Engineer: The target is a helix-turn-helix transcriptional regulator from Enterobacterales, possibly just one domain of it: MNTTFPLNDDFKPIPINGYLSKNDLCNFFRISRSTLNRWIRNGDIPGPEFIGRIEVGWKPEFLKVSRT

The starting antibody Fv is: VH: EVQLVESGGGLVQPGGSLRLSCAASGFTGLPLTSHWVRQAPGKGLEWVASISLFTGKTSYADSVKGRFTISADTSKNTAYLQMNSLRAEDTAVYYCARFDPFYGPPDSDGNYLDYWGQGTLVTVSS VL: DIQMTQSPSSLSASVGDRVTITCRASQSIDNDLAWYQQKPGKAPKLLIYSASNLYSGVPSRFSGSRSGTDFTLTISSLQPEDFATYYCQQEDDYTRKYTFGQGTKVEIK

Predicted starting complex, target first:
């Protein structure tokens, strides 16, 4: 069975300290870590936010940009 | 039913300007990227420009860089192509297209164009 | 910039024939290649993504493969509705520029 999988619209990631992880994004977009890193590298999505030198991830509002 | 509709094409003199629009309807959200691809009469496809709907980062073919500007209004789910300093060689059907991971298969390693509009004709002639 | 060389520029074949179209990349692009079908007066339609993956709703007679920088679209048994022009396309990950091959026009004898 060759099934095209739409975005996981029912996936509601729970932010950790207000931020989503790479795994959260991969689950939402239904993509590999390699693909996510490529999108970050080529500028199609923003890289993770930092507080000082500590990577914290993405704010949940990032996912709302893809939805109306 | 999802649909992309281009508008704004027409006849313009060399050196003139046009603004193309690509309105999306029926989609539940924004694509990862929006693109313009043109096809001169009897010729092949030529990619023109892209914009990320997440970062606003743009890219342009060398043939149009400095003359064309791609933009998007996320609140209207609409992409635009501002074309300035038009030349005869810009004559083409202009398609808008999207890469939309909402409907893409898992583990996609490509940036393919899965949705296309019907095209709008731009003719640059004196 | 990456150049895509597509061959042949045109071909004629009979219904039922196996048809092969090739794109060669000027440098390694991994599997970042898609194939499109375009019929006269219509927008292109995606067939194959990531070199070998069949897009949803595309007939199984279409297939894609890769050998190094050579990419192949195969139609295993040509049908009358396959009369069209076919394009390959890639994206350069660093410049974000897309490049289409020149196209292959498939004509039914």
């Amino acid at each position: 069975m060759n099934t095209t999988f739409p975005l996981n619209d029912d996936f509601k990631p729970i932010p950790i300290n207000g931020y989503l992880s790479k795994n959260d994004l991969c689950n939402f977009f239904r993509i590999s870590r390699s693909t996510l890193n490529r999108w970050i590298r080529n500028g199609d999505i923003p890289g993770p936010e930092f507080i000082g030198r500590i990577e914290v991830g993405w704010k949940p509002e990032f996912l709302k940009v893809s939805r109306t | 039913e999802v649909q992309l509709v281009e508008s704004g094409g027409g006849l313009v003199q060399p050196g003139g300007s046009l603004r193309l629009s690509c309105a999306a309807s029926g989609f539940t959200g924004l694509p990862l990227t929006s693109h313009w691809v043109r096809q001169a009469p009897g010729k092949g496809l030529e990619w023109v420009a892209s914009i990320s709907l997440f970062t606003g980062k743009t890219s342009y073919a060398d043939s149009v860089k400095g003359r064309f500007t791609i933009s998007a209004d996320t609140s209207k789910n609409t992409a635009y192509l501002q074309m300035n300093s038009l030349r005869a060689e810009d004559t083409a059907v202009y398609y808008c297209a999207r890469f939309d991971p909402f409907y893409g298969p898992p583990d996609s390693d490509g940036n393919y164009l899965d949705y296309w509009g019907q095209g709008t004709l731009v003719t640059v002639s004196s | 910039d990456i150049q895509m060389t597509q061959s042949p520029s045109s071909l004629s074949a009979s219904v039922g024939d196996r048809v092969t179209i090739t794109c060669r990349a000027s440098q390694s692009i991994d599997n970042d290649l898609a194939w499109y079908q375009q019929k006269p007066g219509k927008a292109p339609k995606l067939l194959i993504y990531s070199a070998s993956n069949l897009y949803s709703g595309v007939p199984s007679r279409f297939s894609g493969s890769r050998s190094g920088t050579d990419f192949t679209l195969t139609i295993s048994s040509l049908q009358p509705e396959d009369f069209a022009t076919y394009y390959c396309q890639q994206e350069d990950d660093y410049t974000r520029k897309y490049t289409f091959g020149q196209g292959t026009k498939v004509e039914i004898k």

Analyst: Every structure and binding outcome here is a computed prediction, with no assay behind it.

Engineer: Numbering sequentially along each chain, with HC and LC marking antibody residues, we begin with HC Tyr103Ser, HC Asp107Asn and LC Arg96Leu. HC Tyr103 grazes target Thr4, HC Asp107 hydrogen-bonds to Arg30 and Ser32, and LC Arg96 bonds to Asn42 and salt-bridges Asp44. How is predicted binding affected?

Analyst: Negatively, and no reliable pose emerges. Leucine cannot pair with Asp44, a plausible cost, though any of the changes could contribute. The starting design remains our template, the best so far.

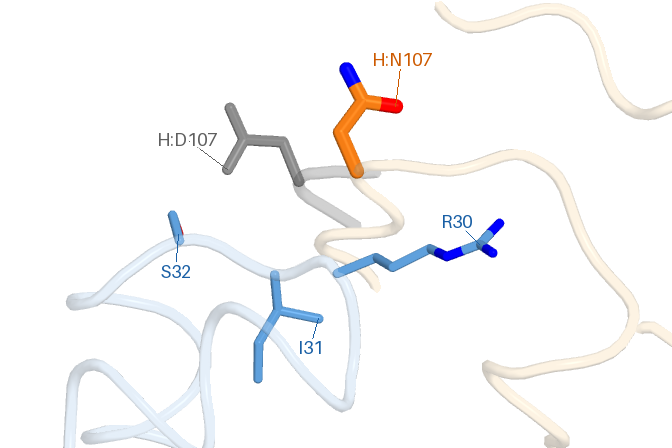
HC Asp107Asn near target Arg30, Ile31 and Ser32, with the old side chain gray, the new one orange and target residues blue. In every panel, a dashed line is a polar contact in that particular model; the text follows the consensus of the predictions, so the two can differ.

Engineer: In CDR-H3, HC Phe99 rests against Trp39 on a target helix. Does HC Phe99Met lose affinity?

Analyst: Yes, it is predicted to, and its placement is uncertain. Flexible methionine probably matches tryptophan's flat face less well than a ring does.

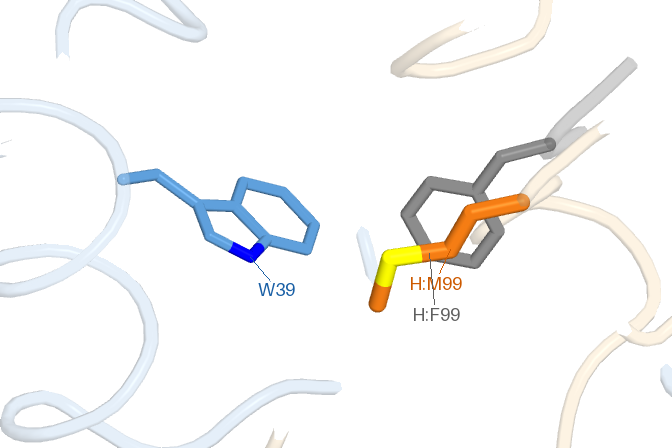
HC Phe99Met beside target Trp39.

Engineer: Next come HC Thr28Asp, HC Leu32Ile and HC Phe54Asp. HC Thr28 skims target Arg67 and Thr68, HC Leu32 contacts Trp39 and Asp44, and HC Phe54, in CDR-H2, nestles among Phe29, Ile45, Phe62 and Ser66. Is this a better binder than the template?

Analyst: No, it is predicted to be far poorer, with no dependable pose. Burying a carboxylate in that largely hydrophobic patch is the likeliest problem.

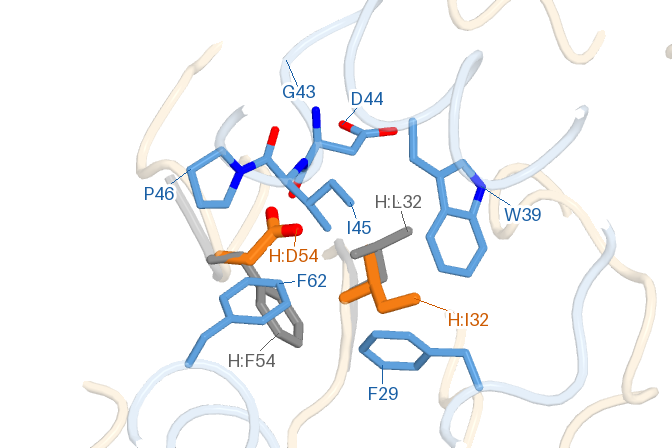
HC Phe54Asp and HC Leu32Ile overlaid on the earlier pose, near target Phe29, Trp39, Ile45 and Phe62.

Engineer: What do HC Gly29Tyr, HC Thr33Ser and HC Phe54Tyr do to binding? HC Gly29 brushes target Thr68, HC Thr33 brushes Asp44, and HC Phe54 occupies that patch.

Analyst: Predicted binding hardly moves, so the template stays. HC Tyr29 reaches target Phe28, HC Ser33 has no lasting contact, and HC Tyr54 keeps Phe29, Ile45 and Phe62. The patch appears to accept another ring, though gains and losses may cancel.

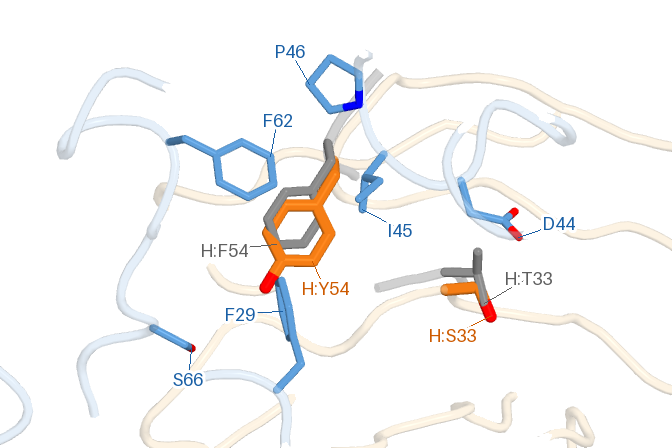
HC Phe54Tyr and HC Thr33Ser near target Phe29, Asp44, Ile45 and Phe62.

Engineer: Now HC Phe54Tyr comes with HC Gly104Val, at a CDR-H3 glycine that just reaches target Phe5. Is affinity lost?

Analyst: Yes, in the prediction, and the pose is unresolved. Since the tyrosine was tolerated last round, I suspect the valine, which restricts backbone shapes open to glycine.

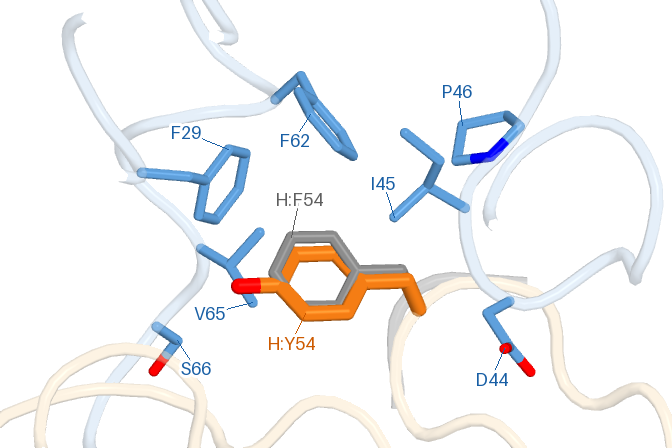
HC Phe54Tyr among target Phe29, Ile45, Phe62 and Val65.

Engineer: Do HC Phe54Val and LC Arg96Met make a better binder? They replace the ring in the hydrophobic patch and the CDR-L3 partner of target Asn42 and Asp44.

Analyst: No, a much poorer one is predicted, without a trustworthy pose. Valine is probably too small for the patch, and methionine cannot form the salt bridge. Their costs can't be separated.

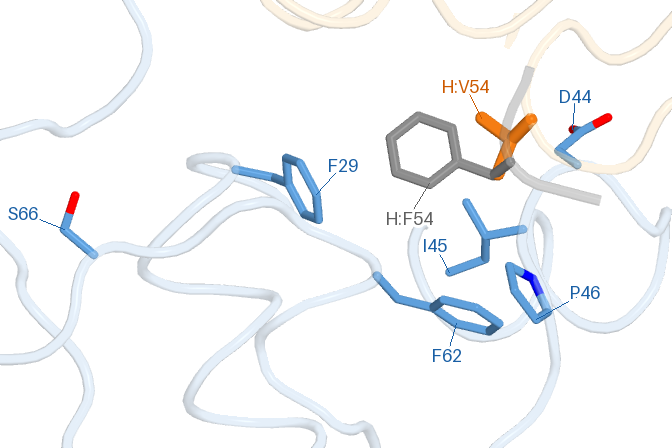
HC Phe54Val near target Phe29, Ile45 and Phe62.

Engineer: HC Leu32, in CDR-H1, lies against target Trp39 and Asp44, while HC Gly104 grazes Phe5. How do HC Leu32Tyr and HC Gly104Arg affect binding?

Analyst: Very negatively, by prediction, leaving no settled pose. Both add bulk, so crowding beside Trp39 or a distorted CDR-H3 could be responsible.

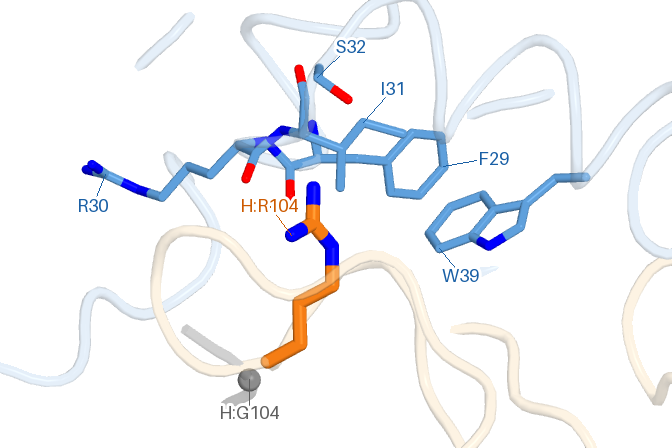
HC Gly104Arg overlaid on the earlier pose, near target Phe29, Arg30 and Trp39.

Engineer: HC Phe102, in CDR-H3, contacts target Leu7. Does HC Phe102Arg lose affinity?

Analyst: No, it gains predicted affinity and becomes the template. HC Arg102 lies against target Phe28 and Phe29, and its backbone hydrogen-bonds to Arg30. Arginine's long chain and flat, charged tip suit aromatic rings, which seemingly outweighs losing the HC Pro106 contact with Phe5 and an HC Asp107 bond to Ser32.

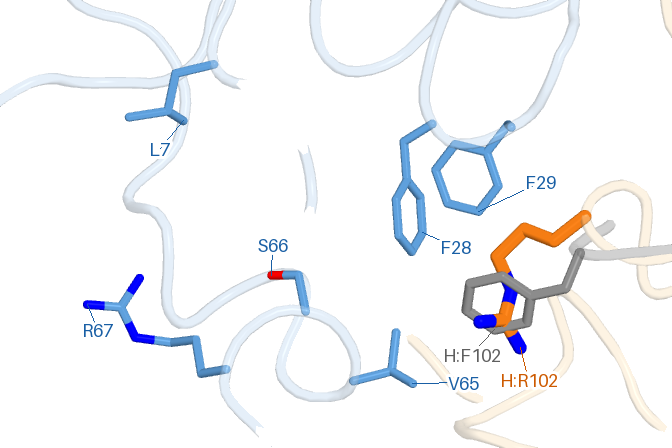
HC Phe102Arg with target Leu7, Phe28 and Phe29.

Engineer: On this template, HC Phe54 touches target Phe29, Ile45 and Phe62, and LC Arg96 meets Asn42 and Asp44. Do HC Phe54Leu and LC Arg96Tyr give a better binder?

Analyst: No, the prediction is far worse, and placement is unreliable. Leucine stays hydrophobic but lacks a ring, and tyrosine offers Asp44 no opposite charge. Either could matter.

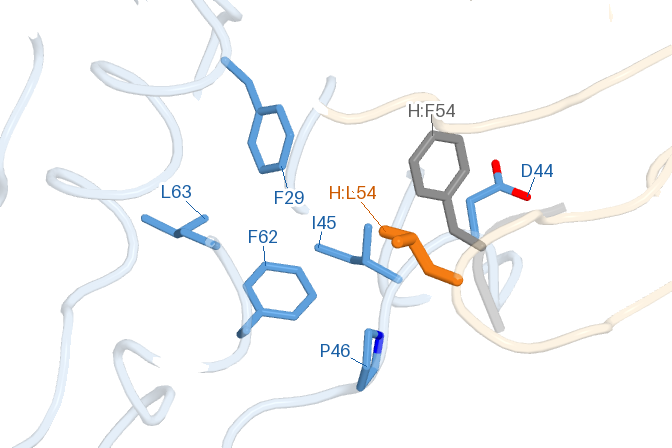
HC Phe54Leu near target Phe29, Ile45 and Phe62.

Engineer: Take HC Leu32Ile, HC Thr55Ser and HC Tyr103Leu. HC Leu32 contacts target Trp39, Asp44 and Ile45. HC Thr55 bonds to the Gly43 backbone and leans on that residue, Ile45 and Pro46. HC Tyr103 has no lasting contact. What happens to binding?

Analyst: It is predicted to weaken. HC Ile32 trades Ile45 for Phe29, and HC Leu103 skims Arg30. HC Ser55 keeps the hydrogen bond but loses the packing, suggesting that threonine's methyl group helps hold this target loop.

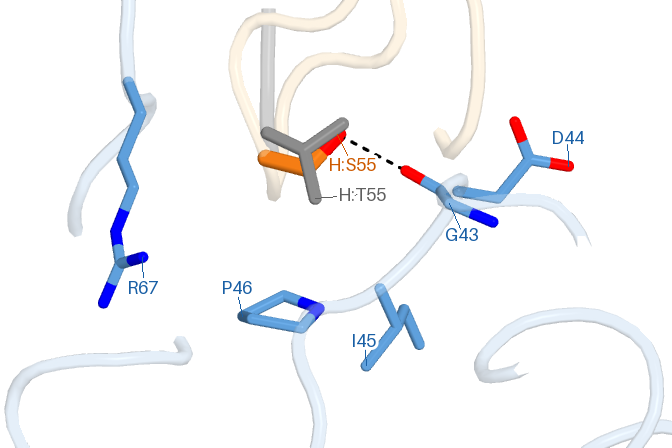
HC Thr55Ser beside target Gly43, Ile45 and Pro46.

Engineer: HC Ser52 sits against target Asp44 and bonds to its backbone, and HC Gly110 brushes Arg38. Is affinity lost with HC Ser52Asp and HC Gly110Asn?

Analyst: Yes, the predicted loss is large, with no convincing pose. Repulsion between the new aspartate and Asp44 is a likely cause, though replacing the glycine may also strain CDR-H3.

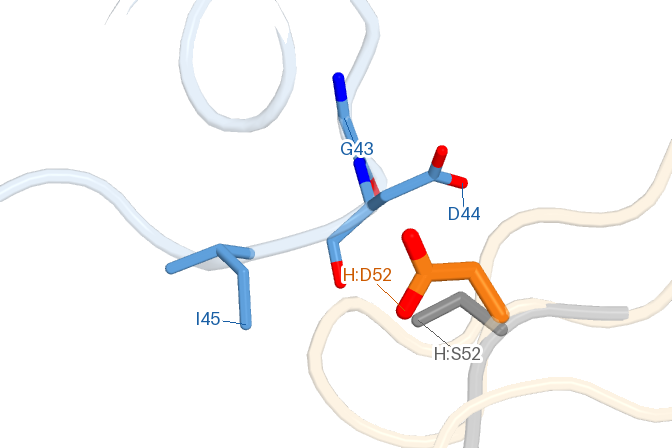
HC Ser52Asp overlaid on the earlier pose, beside target Gly43, Asp44 and Ile45.

Engineer: What about HC Phe99Leu with LC Asp93Tyr? HC Phe99 rests on target Trp39, and LC Asp93 salt-bridges the helical Arg38 and Arg41. Is that a better binder?

Analyst: No, it is computed to be much poorer, and its position is unclear. It gives up both the ring against Trp39 and the acid facing the arginines, and each plausibly hurts.

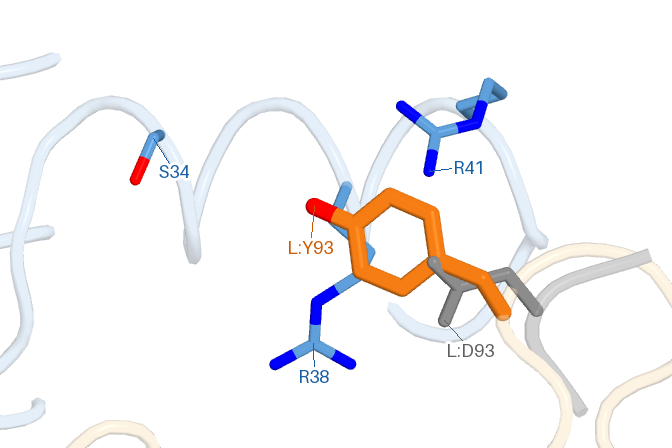
LC Asp93Tyr overlaid on the earlier pose, near target Ser34, Arg38 and Arg41.

Engineer: HC Leu30 now has no persistent contact, and HC Phe54 still meets target Phe29, Ile45 and Phe62. How do HC Leu30Ile and HC Phe54Tyr affect binding?

Analyst: Positively, in the prediction, so both enter the template. HC Ile30 also lacks a persistent contact, and HC Tyr54 keeps the same partners, so the contacts don't explain the gain.

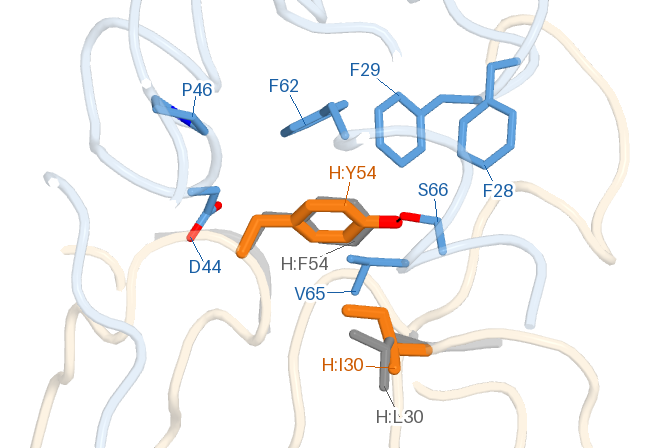
HC Phe54Tyr and HC Leu30Ile near target Phe29, Phe62 and Val65, with the old binder overlaid on the new pose.

Engineer: Does combining HC Tyr54Met with LC Arg96Tyr cost affinity? The old residues hold the target's hydrophobic patch and its Asn42 and Asp44, respectively.

Analyst: Yes, a great deal is predicted to go, and no pose is credible. Once more the ring and salt bridge disappear together, so their individual importance remains an inference.

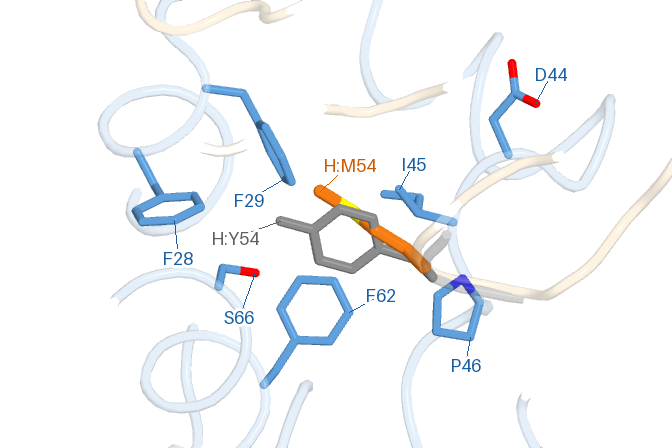
HC Tyr54Met overlaid on the earlier pose, near target Phe29, Ile45 and Phe62.

Engineer: Next are HC Lys57Arg, HC Phe99Trp and HC Asp107Thr. HC Lys57 bonds to the target's Asn42 backbone and touches Gly43, HC Phe99 meets Trp39, and HC Asp107 pairs backbones with Arg30. Does this beat the template?

Analyst: No, predicted binding is far poorer. HC Arg57 and HC Thr107 keep those interactions, and the arginine adds packing on Asn42, but HC Trp99 loses steady contact with the target. Its larger ring may not fit where phenylalanine does.

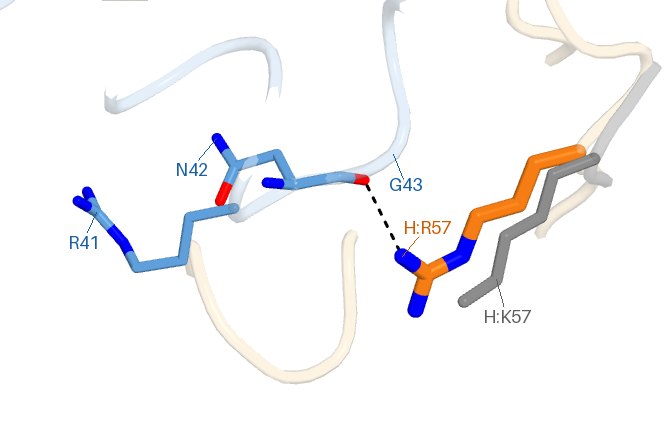
HC Lys57Arg near target Arg41, Asn42 and Gly43, with the old binder overlaid on the new pose.

Engineer: HC Gly29 grazes target Arg67, HC Leu53 has no stable contact, and HC Ser108 skims Arg30 and Thr35. How does binding respond to HC Gly29Tyr, HC Leu53Ser and HC Ser108Val?

Analyst: It is predicted to improve, and all three carry forward. HC Tyr29 settles against target Phe28 and Ser66, HC Ile30 also reaches Ser66, and the HC Val108 backbone bonds to Thr35. HC Ser53 stays out of contact, and LC Glu91 loses a salt bridge to Arg38. The added packing may help, but HC Gly29Tyr brought no net gain in its earlier combination.

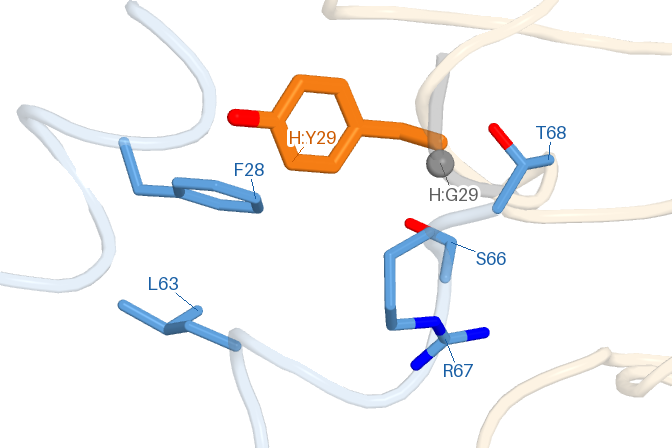
HC Gly29Tyr near target Phe28, Ser66 and Arg67.

Engineer: HC Pro105 and HC Pro106 both lightly touch target Arg30. Do HC Pro105Asp and HC Pro106Asp reduce affinity?

Analyst: Yes, sharply in the prediction, with no firm pose. Acids near an arginine look attractive, but removing both prolines may loosen CDR-H3, and the new charges could repel neighboring HC Asp107.

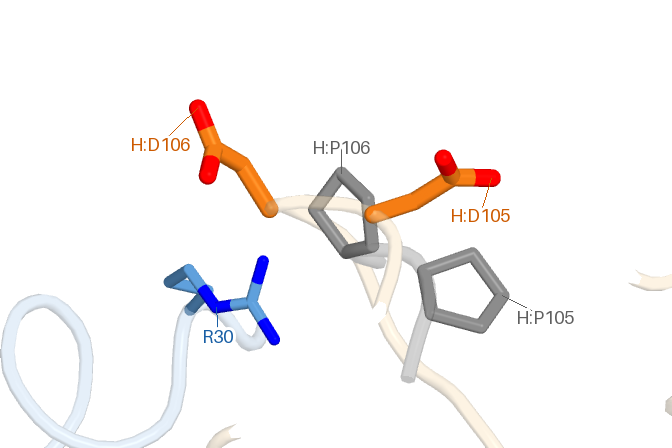
HC Pro105Asp and HC Pro106Asp overlaid on the earlier pose, beside target Arg30.

Engineer: Do HC Pro106Gly and LC Asp93Glu make a better binder? The proline brushes target Arg30, and the aspartate rests against Arg38 and salt-bridges it.

Analyst: Yes, it is predicted to be better, and becomes the template. LC Glu93 still rests on Arg38 but salt-bridges Arg41, perhaps through its longer reach. HC Gly106 still brushes Arg30, and its flexibility may enable the HC Pro105 backbone's new bond to that residue. LC Arg96 loses a hydrogen bond to Asn42. Neither change can be credited alone.

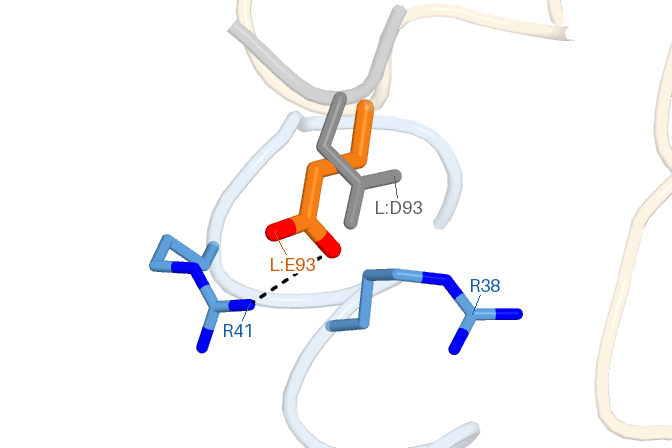
LC Asp93Glu near target Arg38 and Arg41, with the old binder overlaid on the new pose.

Engineer: Which design is best overall?

Analyst: That one, with a confidently modelled interface and far better predicted binding than the start: VH: EVQLVESGGGLVQPGGSLRLSCAASGFTYIPLTSHWVRQAPGKGLEWVASISSYTGKTSYADSVKGRFTISADTSKNTAYLQMNSLRAEDTAVYYCARFDPRYGPGDVDGNYLDYWGQGTLVTVSS VL: DIQMTQSPSSLSASVGDRVTITCRASQSIDNDLAWYQQKPGKAPKLLIYSASNLYSGVPSRFSGSRSGTDFTLTISSLQPEDFATYYCQQEDEYTRKYTFGQGTKVEIK

It carries HC Gly29Tyr, HC Leu30Ile, HC Leu53Ser, HC Phe54Tyr, HC Phe102Arg, HC Pro106Gly, HC Ser108Val and LC Asp93Glu.

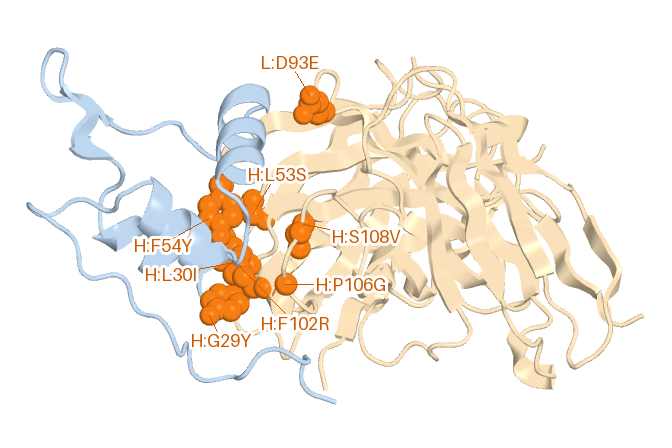
The final complex, with the target pale blue, the binder pale orange and side chains that differ from the start as orange spheres.

Engineer: What does this target want from a binder?

Analyst: The predictions favor covering its aromatic surfaces: phenylalanine or tyrosine at HC 54 against Phe29, Ile45 and Phe62, phenylalanine at HC 99 and leucine at HC 32 against Trp39, and arginine at HC 102 across Phe28 and Phe29, with HC Tyr29 alongside.

Around these, they favor HC Ser52, HC Thr55 and HC Lys57 bonding to the target backbone from Asn42 to Asp44, arginine at LC 96 opposite Asp44, and an acid at LC 93 facing Arg38 and Arg41.

They disfavor losing the ring at HC 54, replacing HC Phe99, adding an acid beside Asp44, enlarging HC Gly104, and turning both HC Pro105 and HC Pro106 into acids. Only the preferences at HC 99 and HC 102 rest on single changes, and the others are inferred from combinations.